Mutations in a nanobody directed at a cyanobacterial monooxygenase

The target was an antibiotic biosynthesis monooxygenase from Cyanophyceae.

Target sequence: MSDSLLTIIARIKAQPGLEARMRQDLLSLLAPTRAESGCITFDLLQDTNDPTVFVLYENWKDQVTLDAHFQQPYVKQVLQAYEETLAEPIAILSLRKIESSRRSQTRE

Starting nanobody, numbered sequentially rather than by an antibody scheme: QLQLVESGGGLVQAGGSMRLSCAASGSIRVQIMGWHRQAPGKQRELVAAIWRDNTDYDDSVKGRFTISRDNTKNTVYLQMNSLKVEDTAVYYCARSYSYSDNLRYWGQGTQVTVSS

Predicted structure:
Amino acid sequence: MSDSLLTIIARIKAQPGLEARMRQDLLSLLAPTRAESGCITFDLLQDTNDPTVFVLYENWKDQVTLDAHFQQPYVKQVLQAYEETLAEPIAILSLRKIESSRRSQTRE
Amino acid sequence: QLQLVESGGGLVQAGGSMRLSCAASGSIRVQIMGWHRQAPGKQRELVAAIWRDNTDYDDSVKGRFTISRDNTKNTVYLQMNSLKVEDTAVYYCARSYSYSDNLRYWGQGTQVTVSS
């Protein structure tokens, strides 16, 4: 069995002028997503140089819990809102943390 | 569950036409929809992709294949004209929020066989 989390980096670019609407849409995800049993981390970030660019930094227990997240009504609502706000397809990285030696993982 | 069901494949003579359909279990409105194909012993390759009104085609099919979508039916189509024996492959429908490979969802595939 794997101990590593599933890490997601999602870059989401709003159409110019719709940054505030995109921010509101993405903020609406935070509380309900963090309440999901499989969600370990769910943080919303904004690029310091380009206000149209947002990033979701996520850690999930496994793929099953991430899949369940995409079925939630509040997630589906935000995905649909992208029809109005999204400037380009979302860039998504699905990652596993690369660990150092096992001695760094044996803390008590 | 993200489900994609392809249909429309089969046997066709070279020079002929065929239309593939892919029904999705949920909204495709803001997703990149695409068709990929895999010939025996070869890697799966992109054939065509669509996002909103923007389309992209592999050079080998430009002018012969047309990708389209019906958002009200959550269905994407591939119209294939002037088929060549080289187009013989299993054709897979794909959906994703992004052009990267790592979160793409696939259908089970439909066989297209072009006879000379």

All structures and effects on binding were computational predictions, and none was measured.

The first mutant, Y105T in CDR3, scored about level with the starting design. Neither protein could be placed reliably on the target, so no contacts could be assigned to the tyrosine or the threonine. The starting design remained the incumbent, the best design so far and the parent of the next mutant.

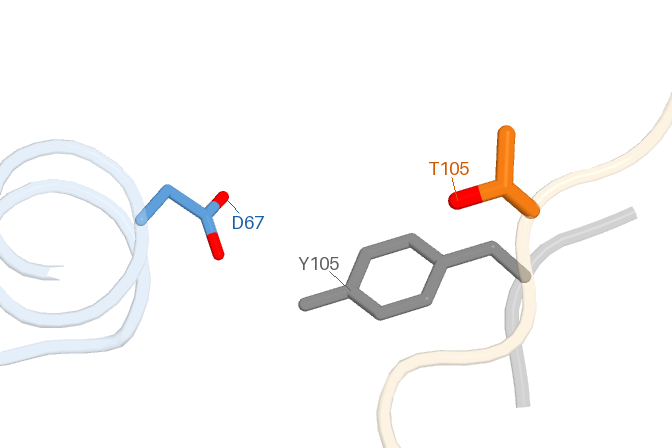
Y105T is shown near target D67, with the old side chain in gray, the new one in orange and the target residue in blue. The close-ups each come from a single predicted structure, whose polar contacts are dashed; the discussion ignores those that don't recur across predictions.

With S27K in CDR1, predicted affinity rose. The nanobody now took up a defined pose, with K27 lying against E83 on a target helix. Lysine is longer than serine and positively charged, which plausibly suited this acidic neighbour, although no salt bridge was modelled. This mutant became the incumbent.

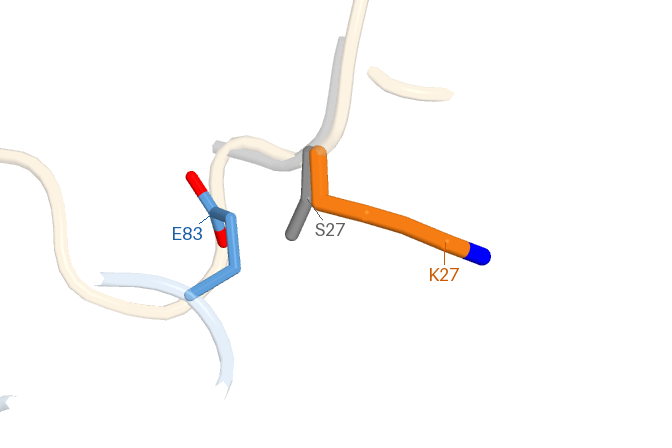
S27K is shown beside target E83, with the old binder laid onto the new pose.

Y97I, in CDR3, was predicted to impair binding and was discarded. The tyrosine had rested against target L79, Y82 and L86 and hydrogen-bonded to E83 and the backbone of L79, while its main chain paired with that of target I90. With isoleucine the pose became uncertain, perhaps because this shorter side chain offered neither a broad ring nor a hydroxyl.

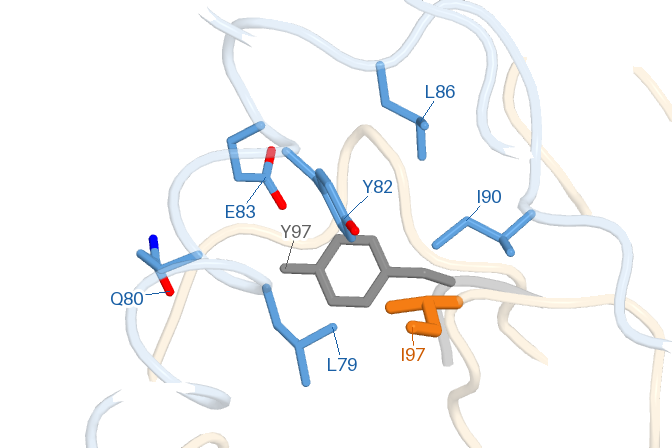
Y97I is shown with target L79, Q80, Y82, E83, L86 and I90.

The neighbouring mutation S98L scored far below the incumbent. Serine had contacted target I90 and I92 and hydrogen-bonded to the I90 backbone, whereas the mutant had no dependable placement. A leucine side chain cannot make that bond and may have supplied nothing in its place, but without a pose the cause remained unclear.

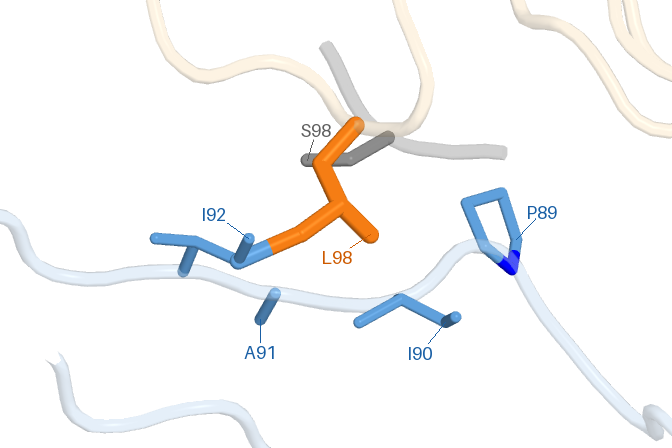
S98L is shown with target P89, I90, A91 and I92.

Combining S98A with N102Y, both in CDR3, left predicted affinity about unchanged. A98 still touched target I90 and I92 but lacked the serine's hydrogen bond. Where N102 had met only target F70, Y102 also reached I8, L66, I92 and S94 and hydrogen-bonded to Q63 and S94. Binder Y99 gained a main-chain bond with target I90, and binder Q1 left target Q80. The wider footprint brought no evident net benefit, and neither mutation was kept.

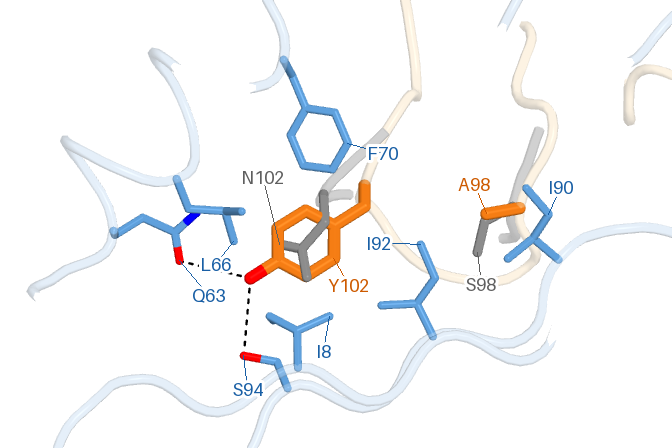
S98A and N102Y are shown with target I8, Q63, L66, F70, I90, I92 and S94.

When the same positions were changed to give S98F and N102L, the modelled interface improved. F98 lay against target L79 as well as I90 and I92, and L102 maintained the contact with F70. Binder Y99 gained a main-chain bond with target I90 and contacts with I90 and A91, while binder Y97 lost its hold on target L79 and binder Q1 left Q80. Replacing polar side chains with nonpolar ones probably suited this hydrophobic patch, and the accommodation of phenylalanine suggested that bulk alone had not explained the S98L result. Neither mutation was tested alone, so the gain belonged to the pair, and both were carried forward.

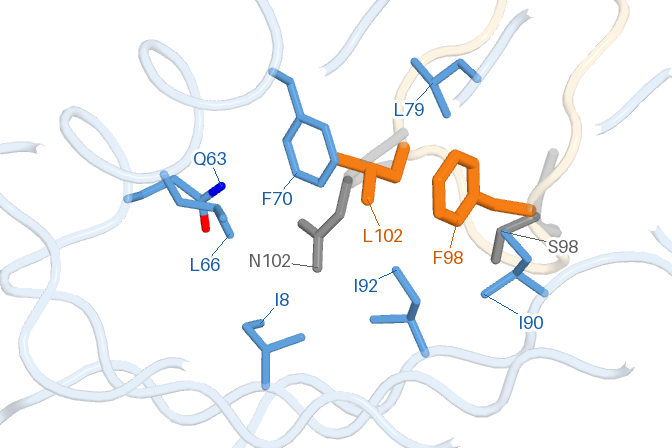
S98F and N102L are shown with target residues including F70, L79, I90 and I92.

V30N, in CDR1, was predicted to boost binding and joined the incumbent. Valine had simply leaned on target L86 and A87. Asparagine hydrogen-bonded to the target backbone at Y82, E83 and L86, rested against E83 and bonded to it through its own main chain too. Target E83 also gained hydrogen bonds from binder Y97 and the R29 backbone, while losing one from the K27 backbone, and binder Y99 no longer packed against target I90. A small amide appeared well matched to the backbone groups left exposed where the target helix gave way to a loop.

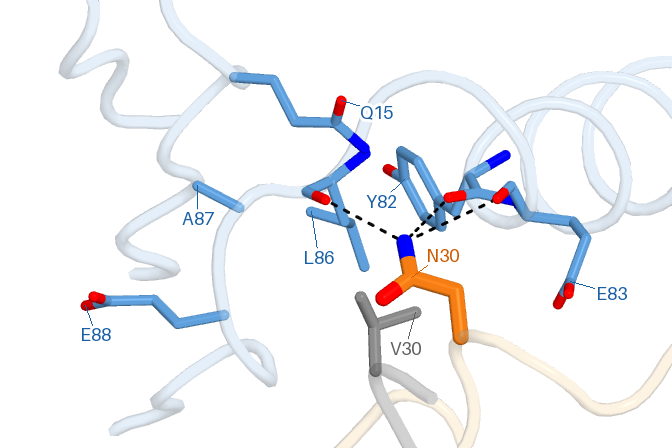
V30N is shown with target Q15, Y82, E83, L86, A87 and E88.

Predicted affinity fell sharply with Y97T. In the incumbent, the tyrosine nestled among target Y82, E83 and L86, hydrogen-bonded to both the side chain and backbone of E83, and paired its main chain with I90. The threonine mutant could not be positioned with confidence. Its hydroxyl presumably sat too close to the main chain to stand in for that of tyrosine, and the ring was gone as well.

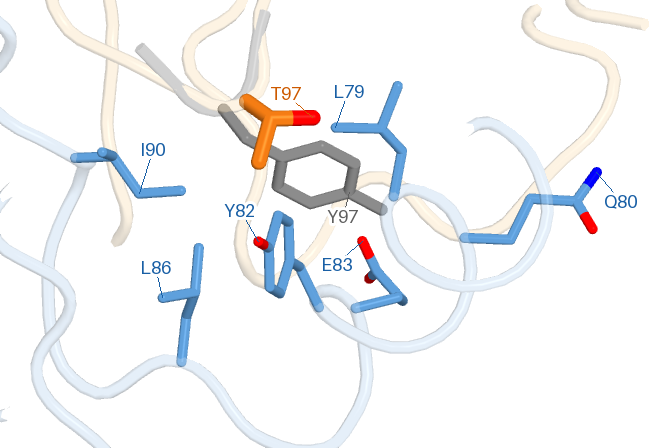
Y97T, laid onto the earlier design's pose, is shown with target L79, Q80, Y82, E83, L86 and I90.

The Y97L mutant scored below the incumbent. Leucine preserved the contacts with target Y82 and L86 and the main-chain bond with I90, but no longer engaged E83. Binder N30 gained a contact with target A87 yet lost its bond to Y82, and the backbones of binder R29 and N30 released target E83. Hydrophobic bulk thus seemed to perform only part of the tyrosine's role.

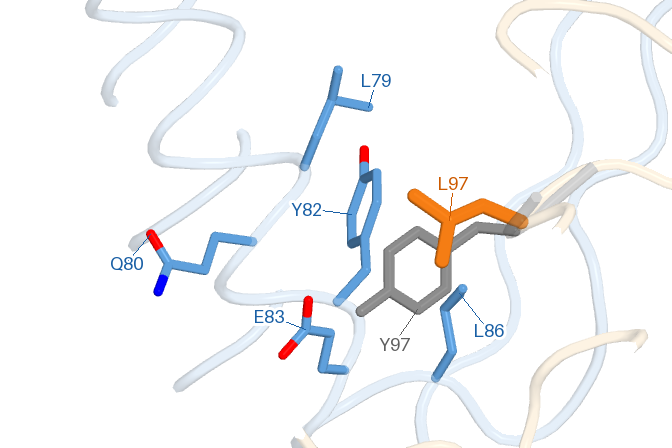
Y97L is shown with target L79, Q80, Y82, E83 and L86.

Y99S, in CDR3, made little difference to predicted binding and was not retained. The ring's contacts with target P89 and A91 disappeared, but the main-chain bond with I90 persisted and serine added its own bond to the I90 backbone. Either the new bond offset the lost packing, or this position contributed chiefly through its main chain.

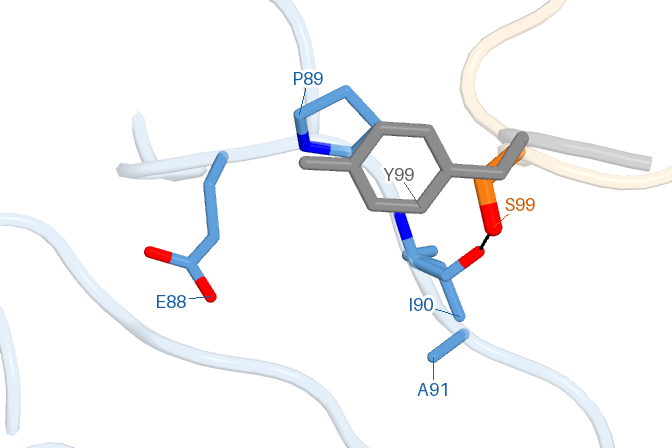
Y99S is shown with target E88, P89, I90 and A91.

The modelled interface deteriorated greatly with W51M in CDR2. Tryptophan had spanned A87, E88 and P89 of the target loop, whereas methionine reached only P89. Binder R29 and N30 lost their backbone bonds to target E83, and N30 its bond to Y82. New contacts from binder L2, Y97 and F98 to target Q80, L79 and F70, respectively, did not compensate. The flat indole probably covered the loop in a way that a narrow, flexible chain could not.

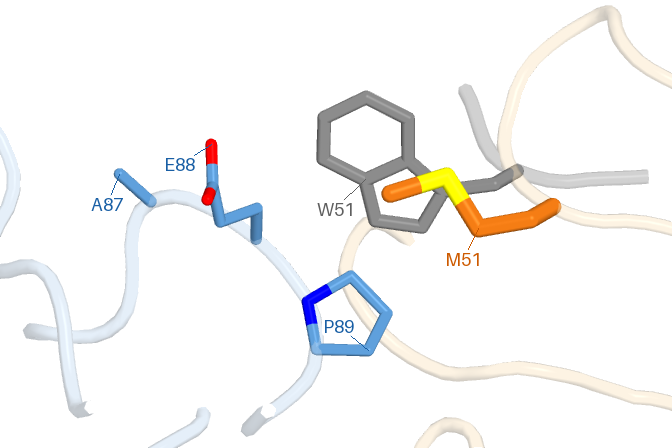
W51M is shown with target A87, E88 and P89.

Y97A was predicted to diminish binding severely. Alanine made no lasting contact with the target, and the nanobody shifted. Binder R29 formed a salt bridge with target E83, and binder F98 and S100 met target F70 and I92, respectively, but K27 left E83 and N30 lost its bond to target Y82. The rearrangement suggested that the tyrosine had helped to position CDR1 as well as CDR3.

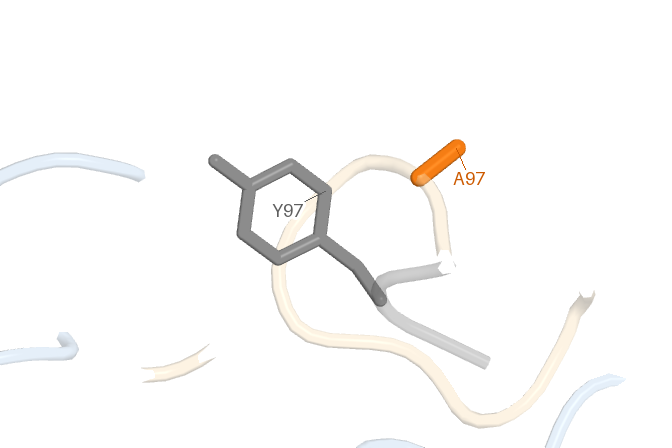
Y97A is shown with the old binder laid onto the new pose and no target residue close enough to draw.

I28L, in CDR1, scored far below the incumbent. Isoleucine had only grazed target E83, leucine made no consistent contact, and the backbone bond from binder N30 to E83 was lost. These small changes did not readily explain so large a fall, although the β-branched isoleucine may have supported the shape of CDR1.

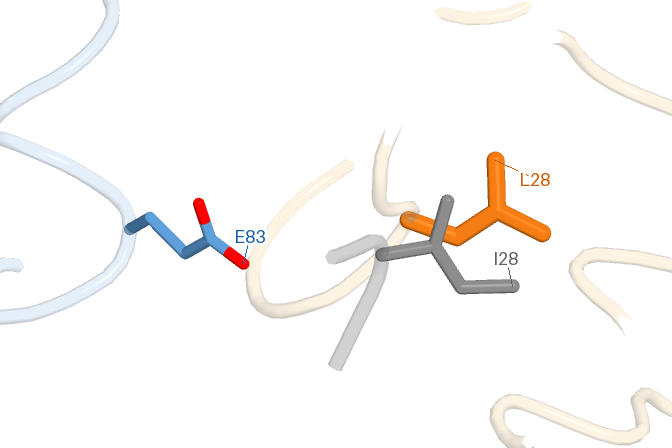
I28L is shown with target E83.

With Y97E, predicted affinity fell steeply. Glutamate kept none of the tyrosine's contacts, and the pose moved. Binder R29 formed a salt bridge with target E83, and binder R52 bonded to the target backbone at Y82 and E83, while K27, R29 and N30 each lost an earlier interaction there. A negative charge was probably unwelcome between the target's acidic E83 and hydrophobic L86, though losing the ring might have sufficed, as with alanine.

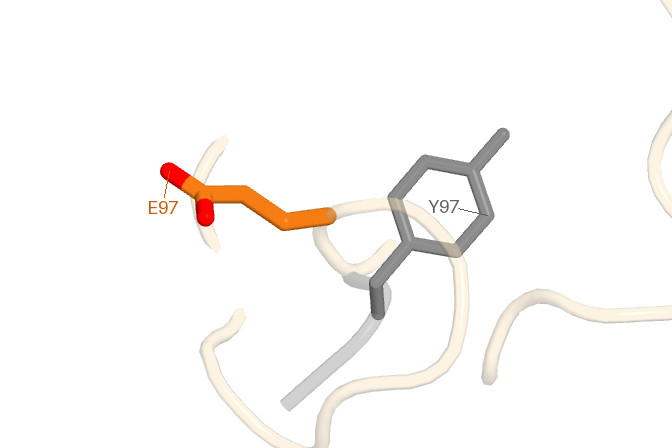
Y97E is shown with the old binder laid onto the new pose and no target residue near enough to draw.

The double mutation I28Y and N30Y was predicted to impair binding greatly. Y28 had no stable contact with the target, and Y30 exchanged the asparagine's hydrogen bonds for packing against target Q15, L86 and A87. Binder R29 and Y97 each lost a bond to target E83 and binder W51 left target E88, although Y99 regained contact with target I90. Disruption of the polar network was a likely cause, but the effects could not be separated, and position 28 had already proved sensitive on its own.

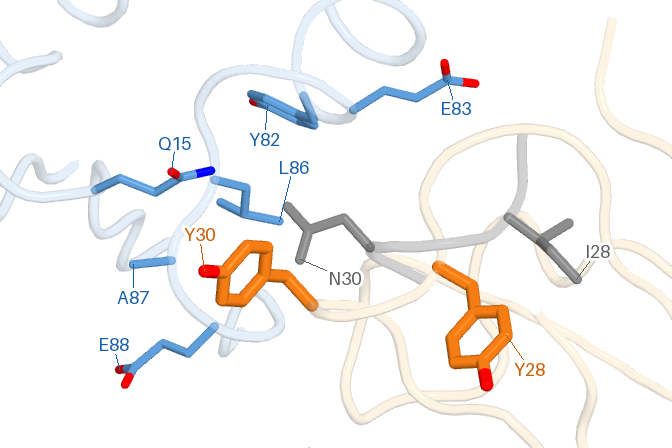
I28Y and N30Y are shown with target Q15, Y82, E83, L86, A87 and E88.

The K27H mutant scored below the incumbent. Histidine lay against target E83 just as lysine had, so the contacts did not account for the difference. Histidine is mostly uncharged at neutral pH, and the preference for lysine over both it and serine was consistent with an electrostatic contribution.

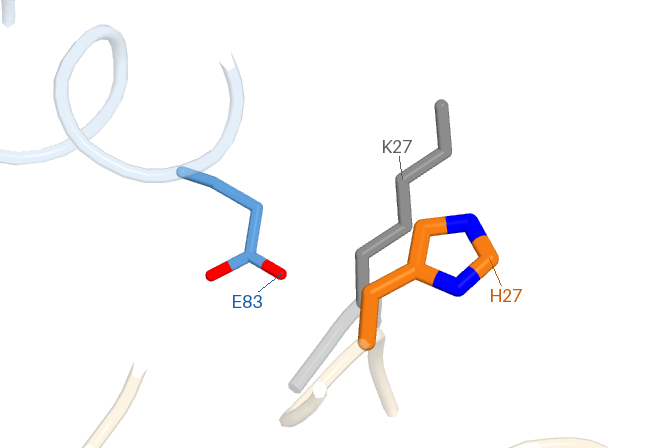
K27H is shown with target E83.

The best design overall carried S27K, V30N, S98F and N102L. It scored far above the starting design, and its interface was predicted with moderate confidence.

Final sequence: QLQLVESGGGLVQAGGSMRLSCAASGKIRNQIMGWHRQAPGKQRELVAAIWRDNTDYDDSVKGRFTISRDNTKNTVYLQMNSLKVEDTAVYYCARSYFYSDLLRYWGQGTQVTVSS

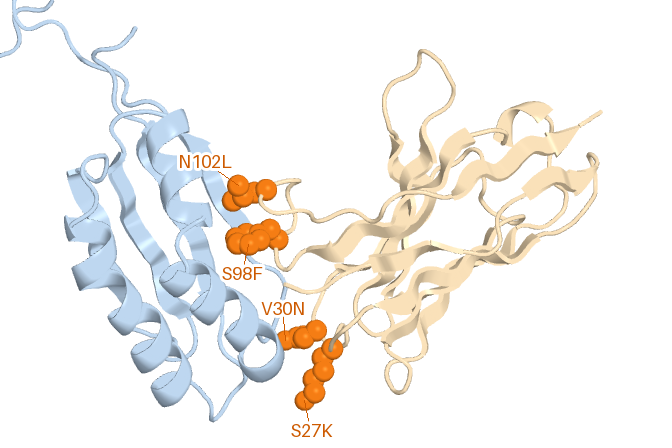
The final complex is shown with the target in pale blue, the binder in pale orange and the side chains that differ from the start as orange spheres.

Taken together, the predictions favored a binder that met target E83 and the nearby backbone with polar groups and covered target F70, L79, I90 and I92 with hydrophobic ones. On the polar side they preferred a long, positive lysine at binder position 27, a hydrogen-bonding asparagine at 30, and tyrosine at 97, whose ring and hydroxyl no tested replacement matched. On the hydrophobic side they favored binder F98 together with L102, beside the untested L103. Between these regions, the target loop from A87 to P89 was better served by a broad tryptophan at 51 than by methionine, while position 99 paired its main chain with target I90 and accepted either tyrosine or serine. The predictions argued against small, aliphatic or acidic residues at 97, histidine at 27, leucine introduced alone at 98, and replacing I28, even though that residue scarcely met the target.